User: How can a small protein grip a surface where greasy helix side chains lie among acidic residues and exposed loop backbone? The target is the AIG1-type G domain of the Chlamydomonas reinhardtii translocase of chloroplast 34 homolog.

Target: RKQLTVLLLGKSSVGKSSLINSLLGEAVVRVQAFKLQADTDITTTVVRQVAVGNSEVDGFRLKLIDTCGLEDPEAGDTVNLGALSKIAEDVRGVGIDVVLYCDRLDLYRVDPLDKAIIDAISSTFGRGIWRRTVVALTHANLVQTPPGTDYDSFVNGRVRLIRGAVRGPLFFRPSLPVALVENSETCPVSSESGFRVLPDGEPWLVALVSQLVDMAAARRRPYKYHPRLSSK

Starting 66-residue minibinder: MRWKVLVLVQEKSDGSARVMVFARPENATSPSSYIPLSAEAPEPHVEETARELLERIERLIRERER

Co-folded model of the target and the binder:
């Protein structure tokens, strides 16, 4: 596959634009002005796989579709259904390989707005979209865990909360792989690799890109929004 | 053992690029299995830099499989 199309969704406060800049490798001024640009063709990040011994390698490009925050900008505690409908209309017929649902790691619960946004995404795109979703949890280095709770336990707890909110009480169990993200320039850089690493030593950008590739490879066809099917 | 190797290039507006090459075993259960390398290169030298990093990745893979 020559191109992977990634749709980014989430509240404006979770660092979605900063994550796009991290994937681009530089601060891009045009990203800060995004209000709703579902078809933004950001030509960046050439990912090339080459064969090494017994490995299979392909090159590809990431196409990032940036979106506005899904909370109501004036009310702040309700879902912006108009924005969500606009996003869906703008990606009509576009093949989406991966959804990157962005949320913060450094929260202890899924509040009612987060749940409402998740439910609105399910209603708009159909619950099947979650089978193509990687959850990006931001602030993964800045997070301060409670006393007596180690980093891995905290991460696992947050992951369970978000997976629970998506899956709900129904017999619907998407895997929802998680990528930890730290967009801050304060994220330590490994002297050995030159990559920014999280408290557990993980080079987060590498892990994120690997998750995107794995999610896209697990499906034979991209997701395409169709209003009639998704409304069911 | 089968390894997945990925090359990621971040092109910057100043005409330079960050070239990243990383490898992992396909059966990896942990990110600690990854071998990440990176280097900066001017755009005309991106492919040469990637090739050099891939050669280093091959050597590191052999060291892990000894």
């Amino acid at each position: 596959r020559k191109q992977l199309t990634v749709l980014l969704l989430g509240k404006s406060s979770v660092g979605k634009s900063s994550l796009i800049n991290s994937l681009l490798g530089e601060a891009v001024v045009r990203v800060q002005a995004f209000k709703l640009q579902a078809d933004t063709d950001i030509t960046t990040t050439v990912v090339r796989q080459v064969a090494v011994g017994n490995s299979e390698v392909d090159g590809f490009r990431l196409k990032l579709i940036d979106t506005c925050g899904l909370e109501d900008p004036e009310a702040g505690d309700t879902v912006n259904l108009g924005a969500l409908s606009k996003i869906a209309e703008d990606v009509r017929g576009v093949g989406i390989d991966v959804v990157l649902y962005c949320d913060r790691l450094d929260l202890y619960r899924v509040d009612p707005l987060d749940k409402a946004i998740i439910d609105a995404i399910s209603s708009t795109f159909g619950r099947g979209i979650w089978r193509r979703t990687v959850v990006a949890l931001t602030h993964a280095n800045l997070v301060q865990t409670p006393p007596g709770t180690d980093y891995d336990s905290f991460v696992n707890g947050r992951v369970r909360l978000i997976r629970g909110a998506v899956r709900g009480p129904l017999f619907f169990r998407p895997s929802l792989p998680v990528a930890l993200v730290e967009n801050s320039e304060t994220c330590p850089v490994s002297s050995e690799s030159g990559f920014r690493v999280l408290p557990d030593g993980e080079p987060w950008l590498v892990a994120l890109v690997s998750q995107l590739v794995d999610m896209a490879a697990a499906r034979r066809r991209p997701y395409k929004y169709h209003p009639r099917l998704s409304s069911k | 053992m089968r390894w997945k190797v990925l090359v990621l290039v971040q092109e910057k507006s100043d005409g330079s690029a960050r070239v990243m090459v990383f490898a992992r075993p396909e059966n990896a259960t942990s990110p600690s299995s990854y071998i990440p390398l990176s280097a900066e290169a001017p755009e005309p030298h991106v492919e040469e830099t990637a090739r050099e990093l891939l050669e280093r990745i091959e050597r590191l893979i052999r060291e892990r499989e000894r």

Reply: It has to cover the nonpolar patches while giving polar groups partners. Initially, the binder's first strand pairs with the target backbone at Val46 and Arg48, while its second covers target Phe195, Val206 and Val209. All structures and binding effects here are computed, not measured.

User: What do the binder mutations p.Trp3Tyr and p.Leu8Phe do?

Reply: Predicted binding is improved, making this the baseline, the design that later trials build on. In the first strand, Leu8 touches target Thr45 and Val47; Phe8 also reaches Leu23, Leu62 and Val209. Trp3 grazes target Ser55, while Tyr3 has no stable partner. The phenyl ring plausibly fills a hydrophobic hollow, though neither mutation is isolated.

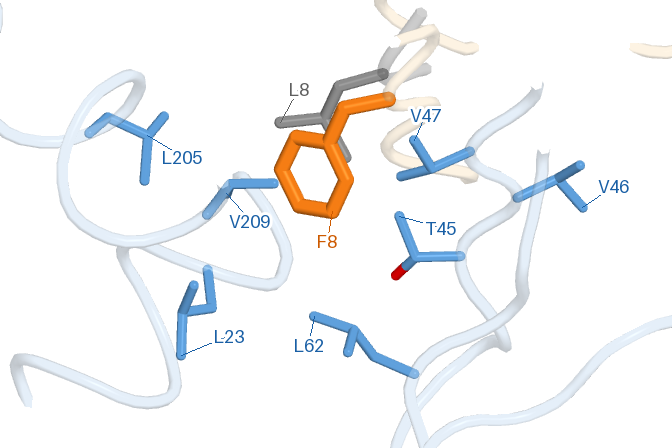
Binder p.Leu8Phe, with the old side chain gray, the new orange, and target residues including Leu23, Leu62 and Val209 blue. Here and below, any dashes link polar atoms that lie close in one sampled model; only those that persist from model to model count as bonds in the text.

User: What about p.Val7Ile with p.Lys12Arg?

Reply: Predicted binding is essentially unchanged, so the baseline stays. Both first-strand swaps preserve chemistry and contacts: position 7 keeps its backbone hydrogen bond with target Arg48, and position 12 still lies against target Glu26.

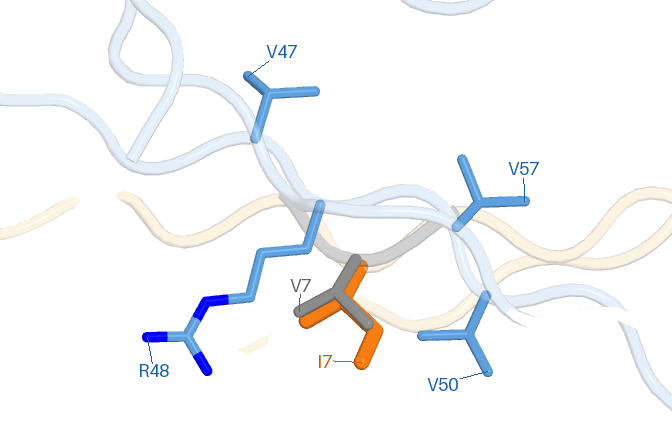
Binder p.Val7Ile beside target Val47, Arg48 and Val50.

User: And p.Phe8Ile with p.Ser13Arg?

Reply: The pair is computed to be unfavorable. Ile8 loses target Leu23, Val47 and Leu62, while loop residue 13 trades its hydrogen bonds with target Glu26 for one to the Val28 backbone. The binder shifts, and either loss could contribute.

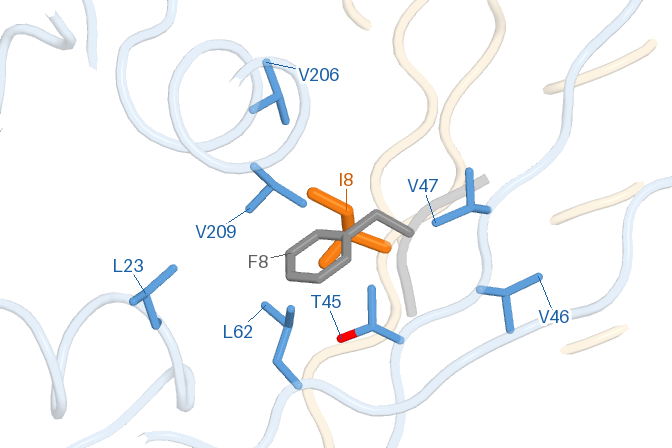
Binder p.Phe8Ile among target Leu23, Val47, Leu62 and Val209.

User: How does p.Phe22Asn with p.Glu47Asp fare?

Reply: Predicted binding is slightly reduced. On the second strand, Phe22 covers target Val206 and Val209, whereas the smaller, polar Asn22 reaches only Val206. Helix position 47 skims target Arg48 either way, so lost nonpolar cover seems the likelier cause.

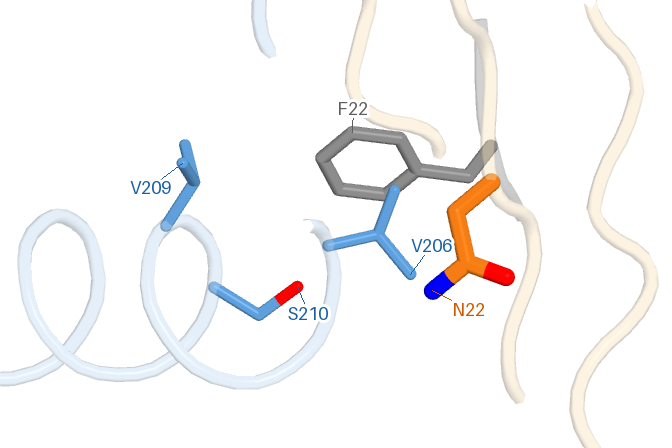
Binder p.Phe22Asn facing target Val206, Val209 and Ser210.

User: Suppose p.Phe8Ile comes with p.Lys12Arg?

Reply: This trial reduces predicted binding. Ile8 gives up target Leu23, Val47 and Leu62 as the binder moves and its strand pairing changes, and Arg12 only brushes target Glu26. A short, branched side chain may be unable to anchor the strand as the ring does.

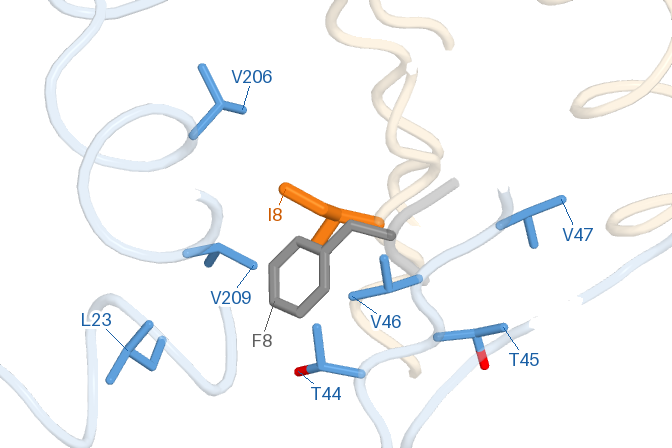
Binder p.Phe8Ile near target Thr44, Thr45, Val206 and Val209.

User: What does p.Pro31Asn do alone?

Reply: It is computed to be slightly favorable and joins the baseline. In a binder loop, Pro31 rests on target Glu202, which Asn31 hardly reaches. These contacts do not explain the gain, though replacing proline might relax the loop.

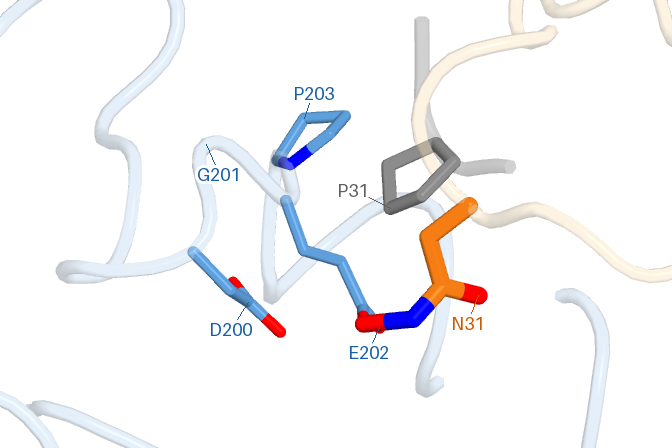
Binder p.Pro31Asn beside target Asp200 and Glu202.

User: What follows from p.Phe8Ile with p.Tyr34His?

Reply: Predicted binding is greatly reduced. In the baseline, Phe8 sits among target residues including Leu23, Leu205 and Val209, and loop residue Tyr34 covers target Val206, Ala207 and Ser210. The variant cannot be placed reliably, so its contacts are unknown; shrinking both aromatics may remove too much packing.

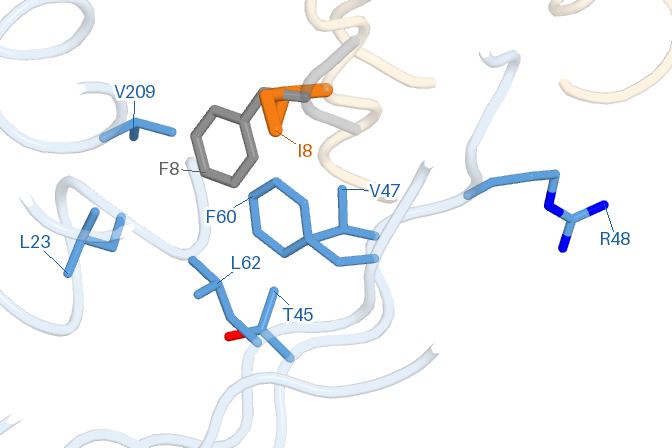
Binder p.Phe8Ile with target Leu23, Val47 and Val209.

User: And p.Arg2Glu with p.Asn31Val?

Reply: The computed effect is about neutral, and neither is kept. Near the binder's N-terminus, Glu2 hydrogen-bonds to target Ser55, where Arg2 has no lasting contact. Val31 lies against target Gly201, Glu202 and Pro203, but backbone bonds to target Arg48 and Val50 disappear, perhaps offsetting these gains.

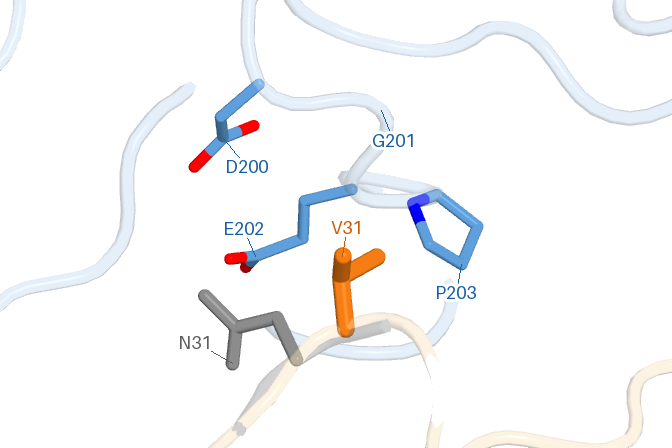
Binder p.Asn31Val beside target Gly201, Glu202 and Pro203.

User: How about p.Gln10Phe with p.Lys12Tyr?

Reply: Together they are computed to be strongly unfavorable. First-strand Gln10 hydrogen-bonds to the target backbone at Ser22 and Leu23, which a phenyl ring cannot do, and Tyr12 removes a positive charge beside target Glu26. Either could matter, but no trustworthy arrangement emerges to show the new contacts.

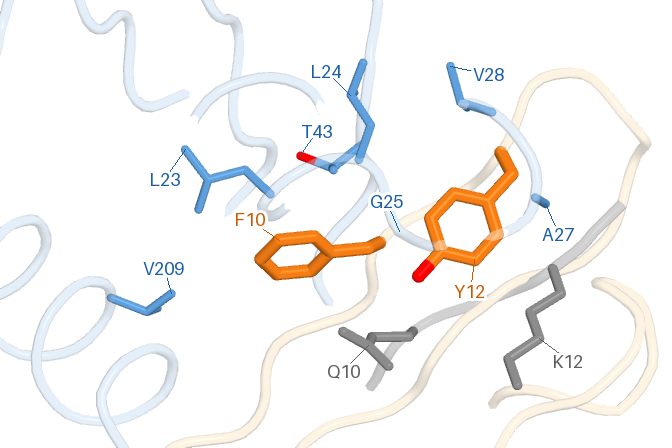
Binder p.Gln10Phe and p.Lys12Tyr near target Leu23, Leu24 and Gly25.

User: What happens with p.Val7Ile and p.Phe8Ile?

Reply: Predicted binding is sharply reduced. Ile7 retains valine's contacts with target Arg48, but Ile8 keeps only target Val47 and Val209, losing Leu23, Thr45 and Leu205. Every pairing containing Ile8 has fared worse, which suggests the ring matters, although that mutation never appears alone.

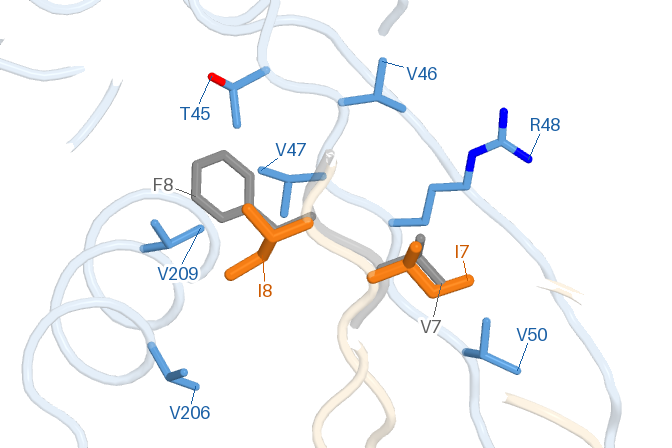
Binder p.Val7Ile and p.Phe8Ile with target Val47, Arg48 and Val209.

User: And p.Gln10Ile with p.Phe22Tyr?

Reply: This combination is computed to be highly unfavorable. Ile10 lacks the amide that bonds to the target backbone, and Tyr22 adds a hydroxyl where phenylalanine meets target Val206 and Val209. Both may be polarity mismatches, but the modeled placement is too uncertain to tell.

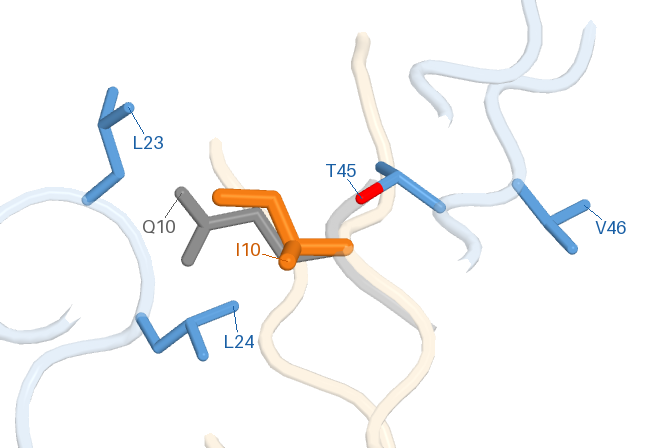
Binder p.Gln10Ile near target Leu23 and Leu24, with the old binder laid onto the new pose.

User: What does p.Glu47Asp do by itself?

Reply: It leaves predicted binding about unchanged and is not adopted. Glu47 has no consistent partner, whereas Asp47 hydrogen-bonds to the target backbone at Glu56 and Val57. The binder also moves and loses first-strand contacts, possibly cancelling the benefit. This result hints that Asn22 accounts for the small loss when the two are paired.

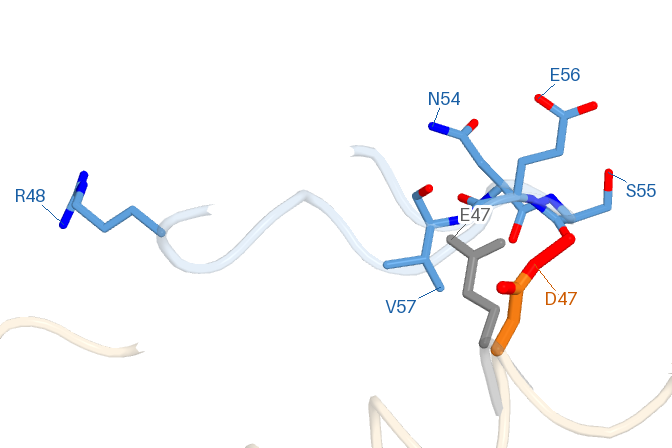
Binder p.Glu47Asp beside target Ser55, Glu56 and Val57.

User: What about p.Phe22Met with p.Leu54Lys?

Reply: Predicted binding is reduced. Met22 keeps target Val206 but loses Val209, and helix position 54 goes from grazing target Val50 to grazing Glu56 as the binder repositions. Thinner hydrophobic cover or the added charge could be responsible.

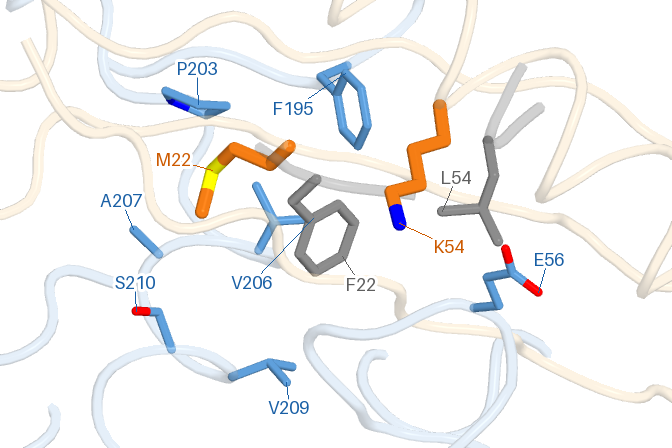
Binder p.Phe22Met and p.Leu54Lys with target Glu56, Val206 and Val209.

User: How do p.Lys12Arg and p.Arg66Gln fare?

Reply: Predicted binding is slightly improved, and both enter the baseline. Arg12 lies against target Glu26 as lysine does, and the binder's terminal position 66 has no steady partner in either form. Binder Phe8 regains target Leu62, but contacts at the mutated positions offer no explanation.

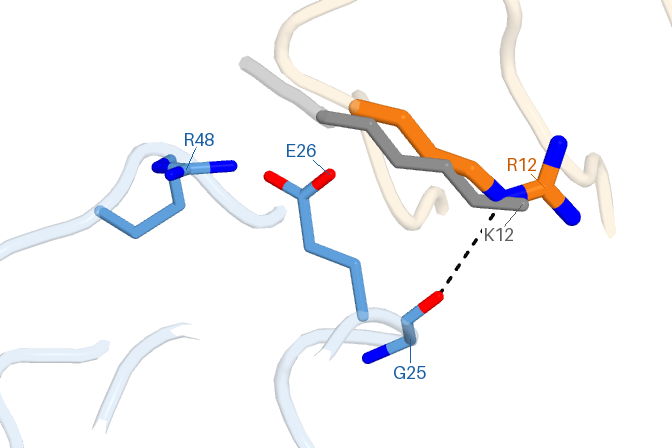
Binder p.Lys12Arg near target Gly25 and Glu26.

User: And p.Arg12Ala with p.Leu37Phe?

Reply: The trial is computed to be very unfavorable. Ala12 scarcely reaches target Glu26, while third-strand position 37 only skims target Phe195 before and after. Binder Asn31 also loses target Glu202. Removing a long, positive side chain beside an acid is a plausible cause, though Phe37 may contribute.

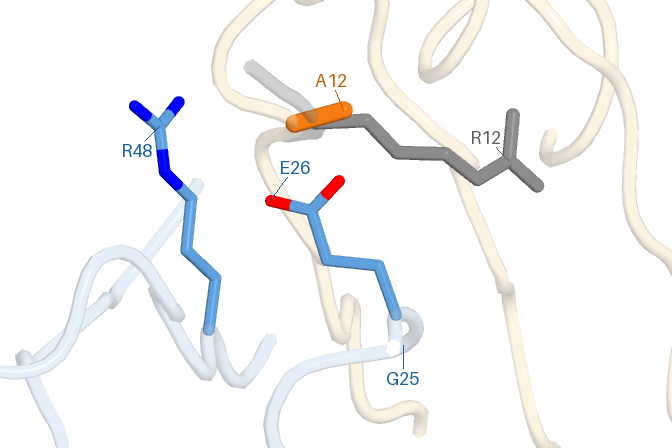
Binder p.Arg12Ala near target Gly25 and Glu26.

User: What does p.Ser38Thr do?

Reply: Predicted binding is effectively unchanged, so serine stays. Either small hydroxyl side chain on the third strand rests on target Phe195, and the extra methyl brings no evident advantage, although the binder shifts.

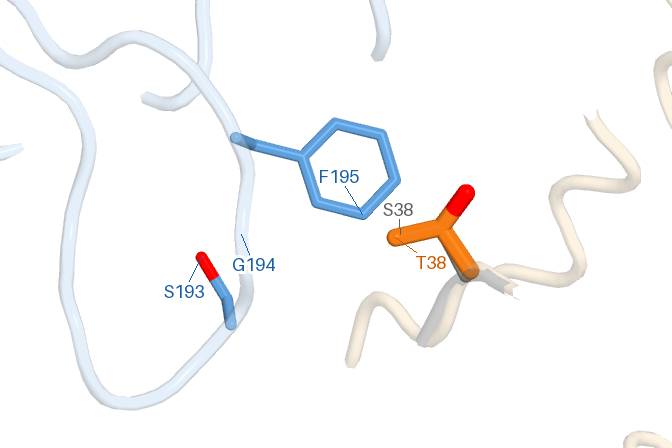
Binder p.Ser38Thr beside target Ser193, Gly194 and Phe195.

User: Which design comes out best overall?

Reply: It carries p.Trp3Tyr, p.Leu8Phe, p.Lys12Arg, p.Pro31Asn and p.Arg66Gln. Its predicted binding is greatly improved over the start, with moderate confidence in the modeled interface.

Final sequence: MRYKVLVFVQERSDGSARVMVFARPENATSNSSYIPLSAEAPEPHVEETARELLERIERLIREREQ

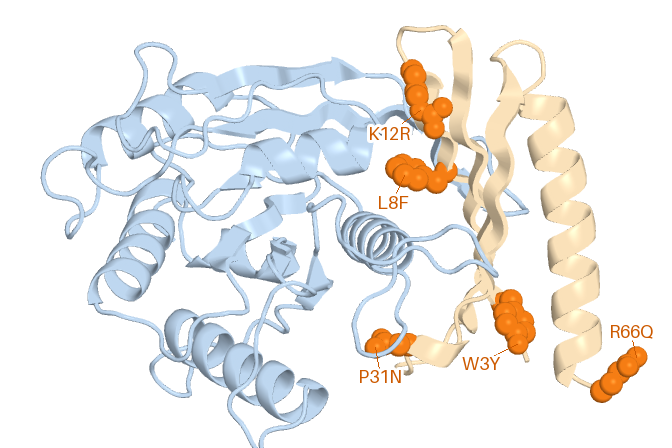
The final complex, with the target pale blue, the binder pale orange and side chains that differ from the start as orange spheres.

User: So what does this target want from a binder?

Reply: The predictions favor an aromatic center: binder Phe8 against target Leu62, Leu205 and Val209, with binder Phe22 and Tyr34 covering the target helix around Val206. Binder Met20, Pro36 and Ser38 add cover over target Phe195.

Around that center, they favor polar partners. The binder offers the Gln10 amide to the target backbone at Ser22 and Leu23, and a long basic residue at 12 plus Ser13 to target Glu26. Binder Lys4 and Arg24 form salt bridges with target Asp214, though no trial varies them. Asn31 is mildly preferred to proline, and in the final model it hydrogen-bonds to target Asp200 and Glu202.

The predictions argue against isoleucine at binder position 8, nonpolar residues at 10, alanine at 12 and loss of the ring at 22, with the caution that all these lessons come from paired mutations. New peripheral contacts bring little predicted benefit when existing strand pairing is lost along the way.